The site on this PhoU domain-containing protein from Archaeoglobi posed a mixed chemical problem: a binder had to cover a nonpolar helical patch while accommodating the arginines, histidines and aspartate around it. All structures and effects on binding described here were computational predictions, not measurements.

Target: MKFVDEEIRKIEEEVLRLHEVAKEATKLLFRSMRGDKTVIREILKLEELSDELEVKIHDDCAHFIMRFHPVAKNLRFALGIFRISSAYERIVDLALEISLYDCKFRERIFGAEEPLMAMFETLEKAFGELKIPTESMIGLDDIIDGIYIEGLEEVERDFRCVDEVLAIRHIERIGDLLCKIATRLVYIKEGKWVWIK

The starting design, an 80-residue minibinder: MSEKVKEALKKIQEKLDELFGELAEVIEQFEEIRDSGDKSEESKEKSEELYKELIKLFDALEDLLDEEERILAEEEKKKK

Predicted structure:
């Protein structure tokens, strides 16, 4: 058995745990937006955990590089996972920010929930497989981009609260971050930059 | 492979090795604070500075690796 492979598996488990934290925080943010403010305490716990996991993953990636002086795929792994963990932590931060908003949201923004969950599920499968379904991720993000554009147009015609504008922008940012994660996974596995948004 | 390309790849590897050394120094300082158990505000501030430096080092490593891979991809294209 190789110490390199064991450390890679450890880091993979850590980032998958952070993925699940971000996915759960995103589910709960839509419940909070619908008025269930009892979930904010859970989102706060997830945000704290995401911070801890990100720091641990960054530290483990740095130690991996220092210890093994990796090349090629293994260096791409450490560099890519480092950035993927930051993207997931940022998603959890955005979810917490939205969850604290006290605003009556128009129905359009809730249309983002299904495509966001599908993006998380697509990435979850991609961690276990050799292929990244980038076409699927782009299509799902296009739906969120449309919600963003049309949501801003609704607010421009009938402004109600600033938190609604911020939520629309943050939801789009979550989709963008998930696409960046997919791009990083392709980089790790194939050594290519195929998606830049 | 041309001598110009070989020289560029060598310089990239030299820079990677330098950054690996800087990374080791940052990690050593980080571990000294962690192992000491010091919870003072001064130690917390130092840890935050080291973490920001760690992030900068990872950015630099990625930039160099991306440049190396770009050069190698262009050389592979010439062979075809």
């Amino acid at each position: 058995m190789k110490f390199v492979d064991e450390e890679i598996r450890k880091i993979e488990e850590e980032v998958l745990r952070l993925h699940e934290v971000a996915k759960e925080a995103t589910k709960l943010l839509f419940r909070s937006m619908r008025g269930d403010k009892t979930v904010i305490r859970e989102i706060l716990k997830l945000e704290e955990l995401s911070d801890e996991l990100e720091v641990k993953i960054h530290d483990d990636c740095a130690h991996f590089i220092m210890r093994f002086h990796p090349v090629a795929k293994n260096l791409r792994f450490a560099l890519g996972i480092f950035r993927i963990s930051s993207a997931y932590e940022r998603i959890v931060d955005l979810a917490l920010e939205i969850s604290l908003y006290d605003c009556k949201f128009r129905e359009r923004i809730f249309g983002a929930e299904e495509p966001l969950m599908a993006m998380f599920e697509t990435l979850e499968k991609a961690f276990g497989e050799l292929k990244i379904p980038t076409e699927s991720m782009i299509g799902l993000d296009d739906i969120i981009d449309g919600i963003y554009i049309e949501g801003l147009e609704e607010v421009e015609r009938d402004f109600r609260c600033v938190d609604e504008v911020l939520a629309i922008r943050h939801i789009e940012r979550i989709g963008d971050l998930l696409c960046k994660i997919a791009t990083r996974l392709v980089y790790i596995k194939e050594g290519k930059w195929v998606w830049i948004k | 492979m041309s001598e110009k390309v070989k020289e560029a790849l060598k310089k990239i590897q030299e820079k990677l090795d330098e950054l690996f050394g800087e990374l080791a120094e940052v990690i050593e300082q980080f571990e000294e604070i962690r192992d000491s158990g010091d919870k003072s505000e001064e130690s917390k501030e130092k840890s935050e500075e080291l973490y920001k430096e760690l992030i900068k080092l990872f950015d630099a490593l990625e930039d160099l690796l991306d440049e190396e891979e770009r050069i190698l991809a262009e050389e592979e294209k010439k062979k075809k």

Binder helix 1 lay against target A62, H63, I65 and M66, while helix 2 covered target L79 and F82 and paired acidic residues with target arginines. Each candidate was compared with its parent, the best design at that point.

## Position 23

With L23W, the complex was predicted to be far less stable. Binder L23, in helix 1, had rested on target A62 and I65; with tryptophan, no reliable pose emerged. The indole was probably too bulky for that space, and leucine stayed.

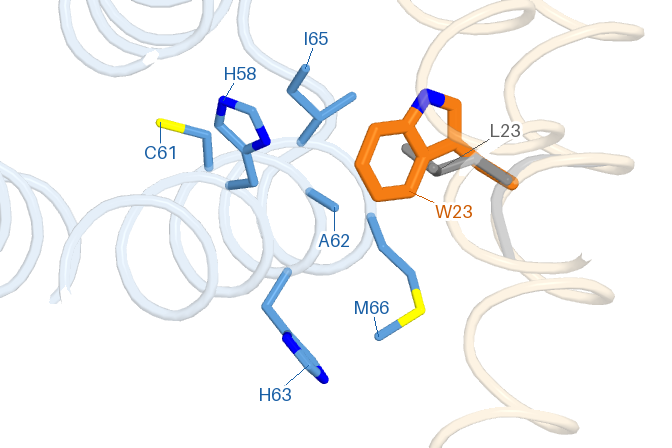
L23W laid onto the parent's pose near target A62, I65 and M66, with the old side chain gray, the new one orange and target residues blue. Throughout, dashed lines are the polar contacts of just the one model drawn; the text goes by what most predictions agree on, which may be fewer bonds.

## Positions 30 and 31

In predicted binding, F30I/E31D was greatly improved, and it became the parent. Binder F30 had made no steady contact, and I30 only grazed target D59. Binder D31 kept the glutamate's hydrogen bond to target H63 but not its packing, while binder E69 gained packing on target R76. These small shifts did not explain so large a gain, and neither mutation was tested alone.

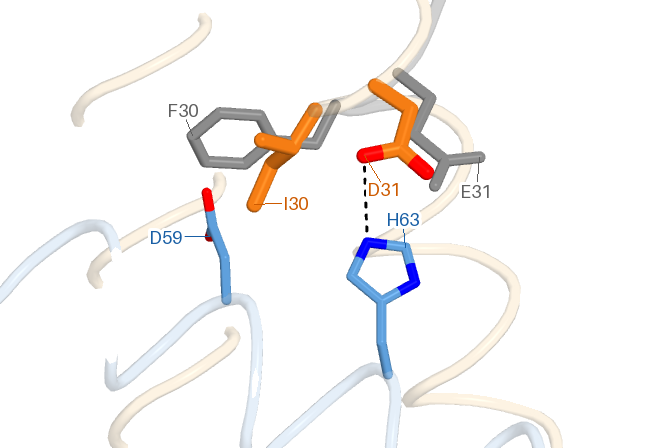
F30I/E31D beside target D59 and H63.

## Position 16

L16Y was predicted to bind better than the parent and was carried forward. The leucine, in helix 1, had lacked steady contact, whereas tyrosine reached target L75. That added nonpolar contact apparently outweighed the loss of binder E69's packing on target R76.

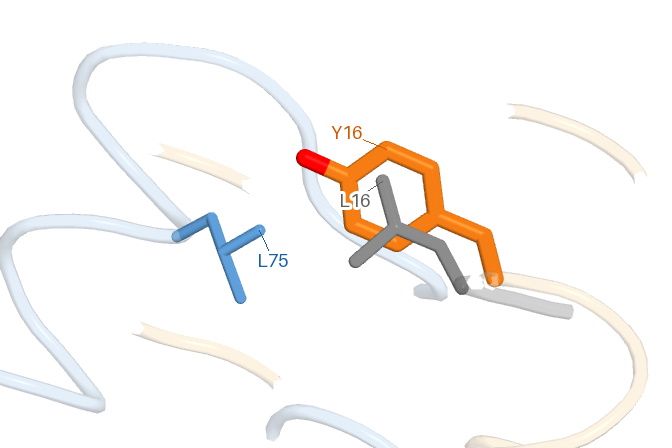
L16Y beside target L75.

## The ring at position 16

The model suggested that Y16F left recognition of the target about the same. Phenylalanine also lay against target L75, implying that the ring mattered more than the hydroxyl in this parent. Tyrosine was retained.

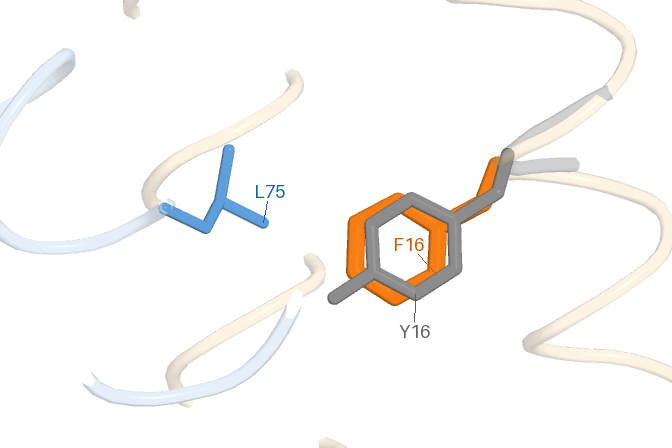
Y16F beside target L75.

## Position 62

With E62K, predicted binding suffered. Binder E62, in helix 2, had formed salt bridges with target R83 and R184. Lysine lost both and leaned on target W193, which lost its hydrogen bond to binder D66. A positive charge presumably fitted poorly beside two arginines, and glutamate stayed.

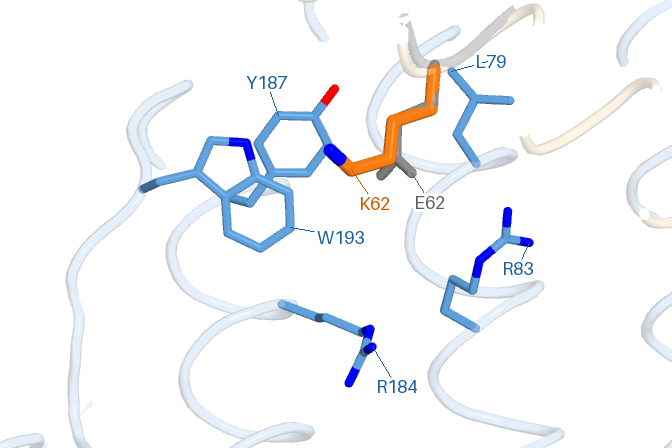
E62K among target R83, R184 and W193.

## Position 59

D59A showed essentially unchanged computed binding and was not kept. Alanine gave up the binder aspartate's salt bridge and only brushed target R83. That bridge seemed dispensable, perhaps because binder E62 still paired with the same arginine.

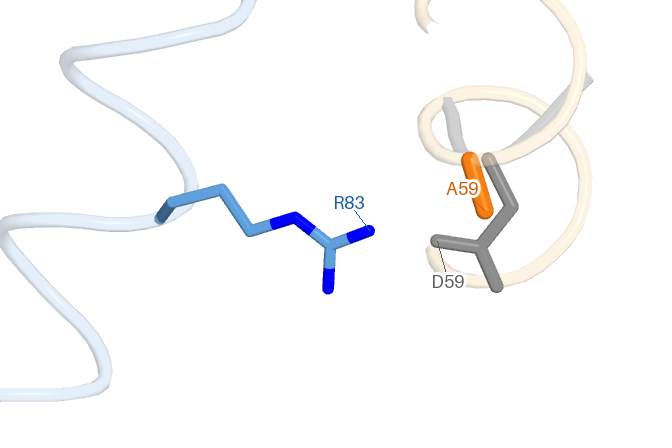
D59A beside target R83.

## Position 58

With F58W, the complex was expected to be about as stable as before. Binder F58, in helix 2, sat among target C61, A62, I65, L79 and F82. Tryptophan kept those contacts, reached target R83 and hydrogen-bonded to the target L79 backbone. The extra contacts brought no evident advantage, so phenylalanine remained.

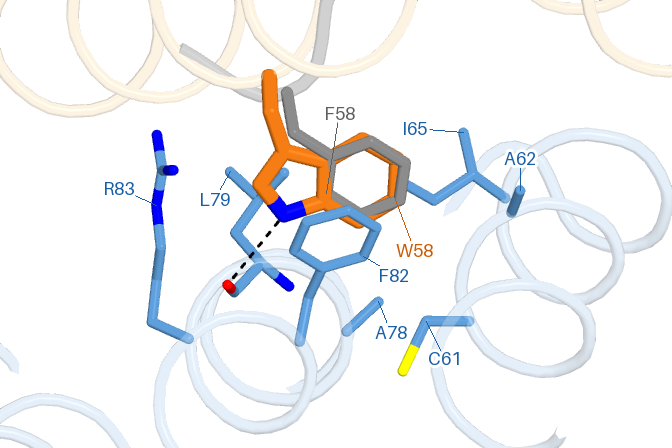
F58W among target C61, A62, I65, L79, F82 and R83.

## Positions 31 and 62

Binding was predicted to be impaired by D31S/E62D, which was dropped. Binder S31 lost the hydrogen bond to target H63, while binder D62 kept both arginine salt bridges and touched target L79. The lost bond was the likelier cause, although the pairing left this unproven.

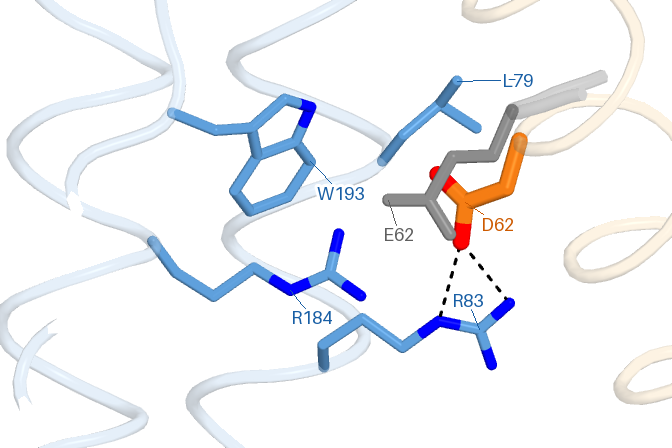
The E62D mutation of this pair, near target L79, R83 and R184.

## An amide at position 31

D31N performed worse than the parent in the prediction and was set aside. Asparagine, similar in size to aspartate but neutral, only skimmed target D59 and H63 and made no hydrogen bond to the histidine. This suggested that the carboxylate itself mattered.

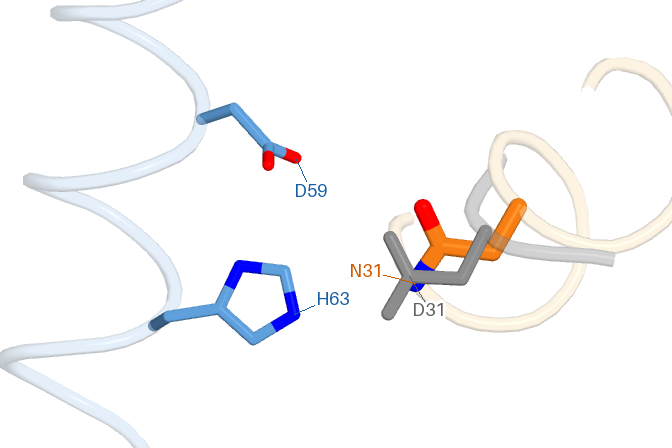
D31N beside target D59 and H63.

## Position 65

According to the model, L65F had little effect on recognition, so leucine stayed. Binder L65, in helix 2, lay against target L75, R76 and L79, and phenylalanine added target A72 and Y187. However, binder L61 lost its packing on target L79, binder D66 its hydrogen bond to target W193, and binder E69 its salt bridge with target R76. Gains and losses may have cancelled.

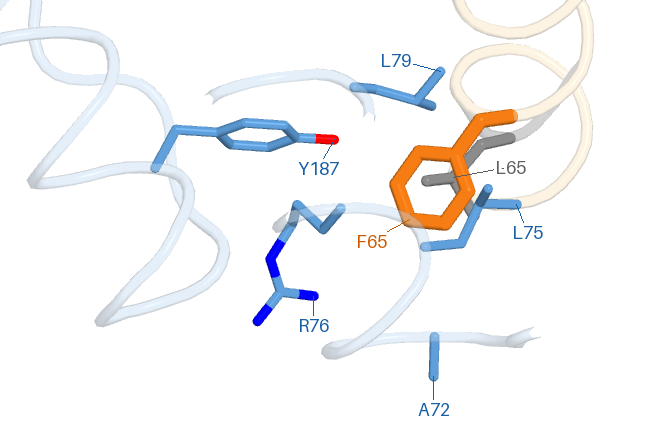
L65F among target A72, L75, R76, L79 and Y187.

## Proline at position 31

Predicted binding weakened with D31P, and aspartate was kept. Proline made no steady target contact and may also have strained helix 1. As with serine and asparagine, the decline accompanied loss of the hydrogen bond to target H63.

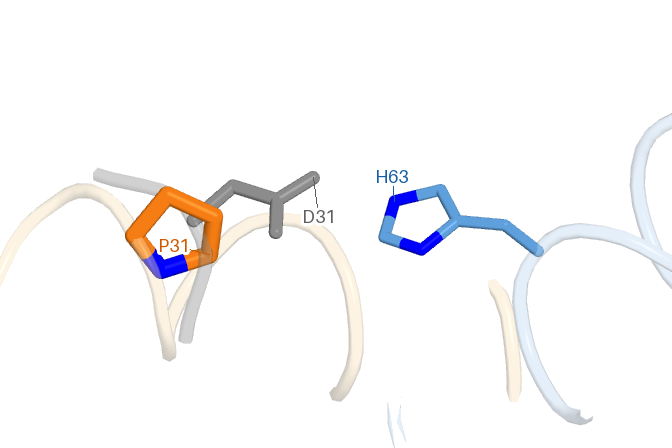
D31P beside target H63.

## Position 20

F20H showed improved computed binding and became the parent. Binder F20, in helix 1, had packed against target I65 and H69. Histidine kept both contacts, added target M66, and hydrogen-bonded to target H69 and the backbone of target I65 and M66. Nearby, binder D17 gained a hydrogen bond to target H69, while binder Y16 packed on that residue and bonded to the target P70 backbone. A polar ring seemed suited to this spot, where a target helix gave way to a loop with backbone groups available.

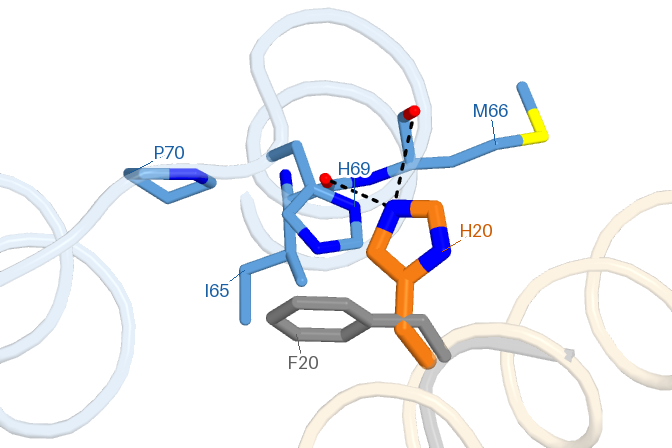
F20H beside target I65, M66, H69 and P70.

## Positions 27 and 51

With I27F/Y51H, the complex was expected to be much less stable, and the parent stood. Binder F27 touched the same target residues as isoleucine: D59, A62, H63 and M66. In helix 2, binder H51 traded tyrosine's packing on target V55 and D59, and its hydrogen bond to the latter, for packing and a hydrogen bond with target H58. Binder Y16 also lost its contacts with target H69, P70 and L75. Helix 1 may have shifted, but neither mutation could be singled out.

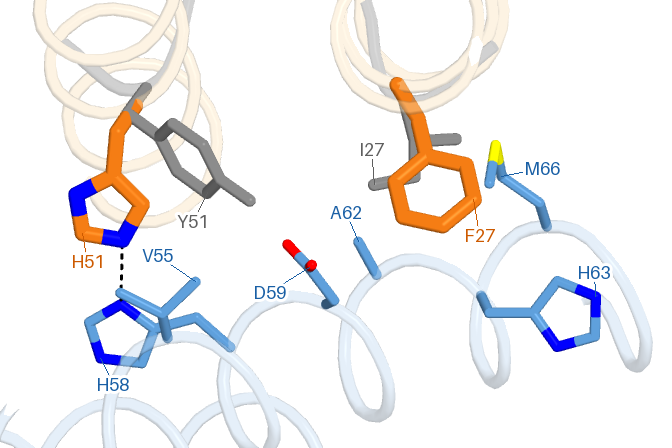
I27F/Y51H near target V55, H58, D59, A62, H63 and M66.

## Positions 23 and 28

Modelled binding was impaired by L23S/E28I, which was not adopted. Serine lost binder L23's packing on target A62, I65 and M66, whereas binder residue 28 only grazed target M66 in either form. Binder Y16 and D17 also lost contact with target H69, and binder I27 with target D59. Removing the leucine was the more plausible cause, though it was not isolated.

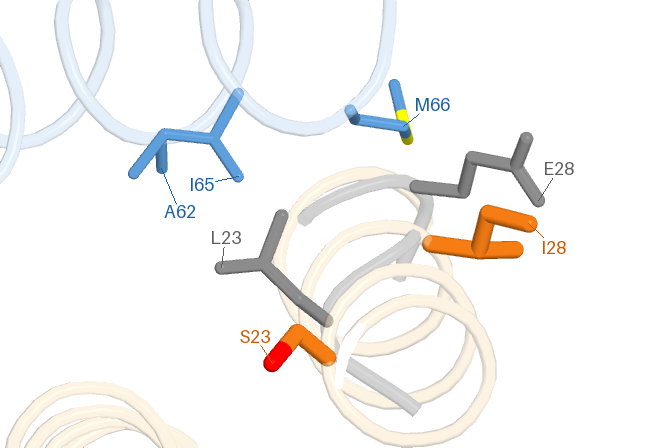
L23S/E28I near target A62, I65 and M66.

## Position 42

E42A was predicted to perform on par with the parent and was not kept. Neither side chain at this helix 2 position made steady contact with the target, consistent with the lack of effect.

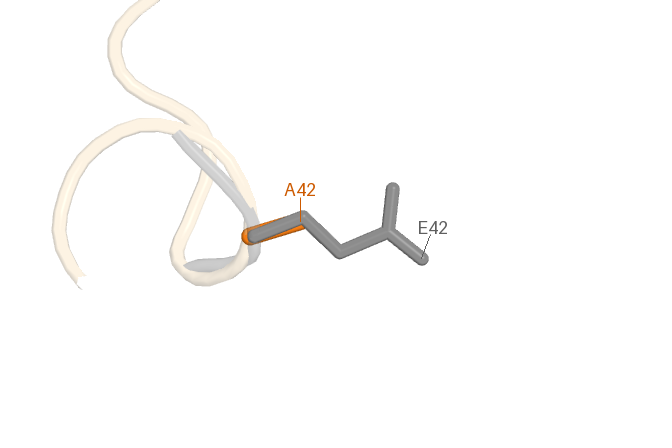
E42A, with no target residue close enough to be drawn.

## The resulting design

The best design carried L16Y/F20H/F30I/E31D. It was predicted to bind far better than the start, with a confidently modelled interface.

Final sequence: MSEKVKEALKKIQEKYDELHGELAEVIEQIDEIRDSGDKSEESKEKSEELYKELIKLFDALEDLLDEEERILAEEEKKKK

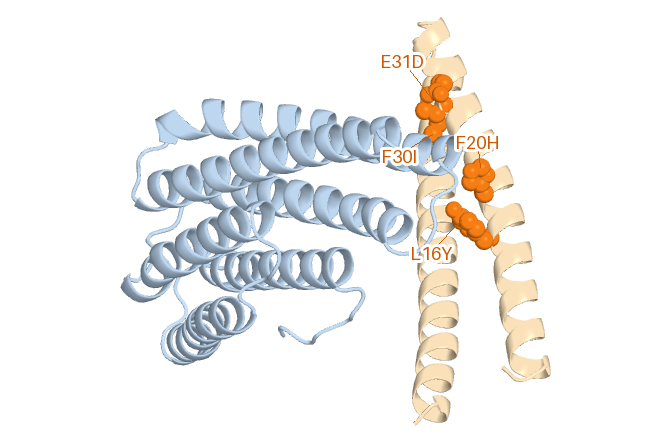
The final complex, with the target pale blue, the binder pale orange and side chains that differ from the start as orange spheres.

On binder helix 1, the predictions favored an aromatic residue at 16 against target L75, histidine at 20 bonding where the target helix ends, and aspartate at 31 facing target H63, introduced together with I30. Between these, medium-sized aliphatic residues at 23 and 27 covered target A62 and M66.

On binder helix 2, they favored an acid at 62 for target R83 and R184. Binder Y51 met target V55 and D59, while binder F58 and L65 covered the patch around target L79, where larger side chains gained nothing. Binder D59 and E42 appeared dispensable. The changes to avoid were tryptophan at 23, a positive charge at 62, losing the carboxylate at 31, and the pairs I27F/Y51H and L23S/E28I.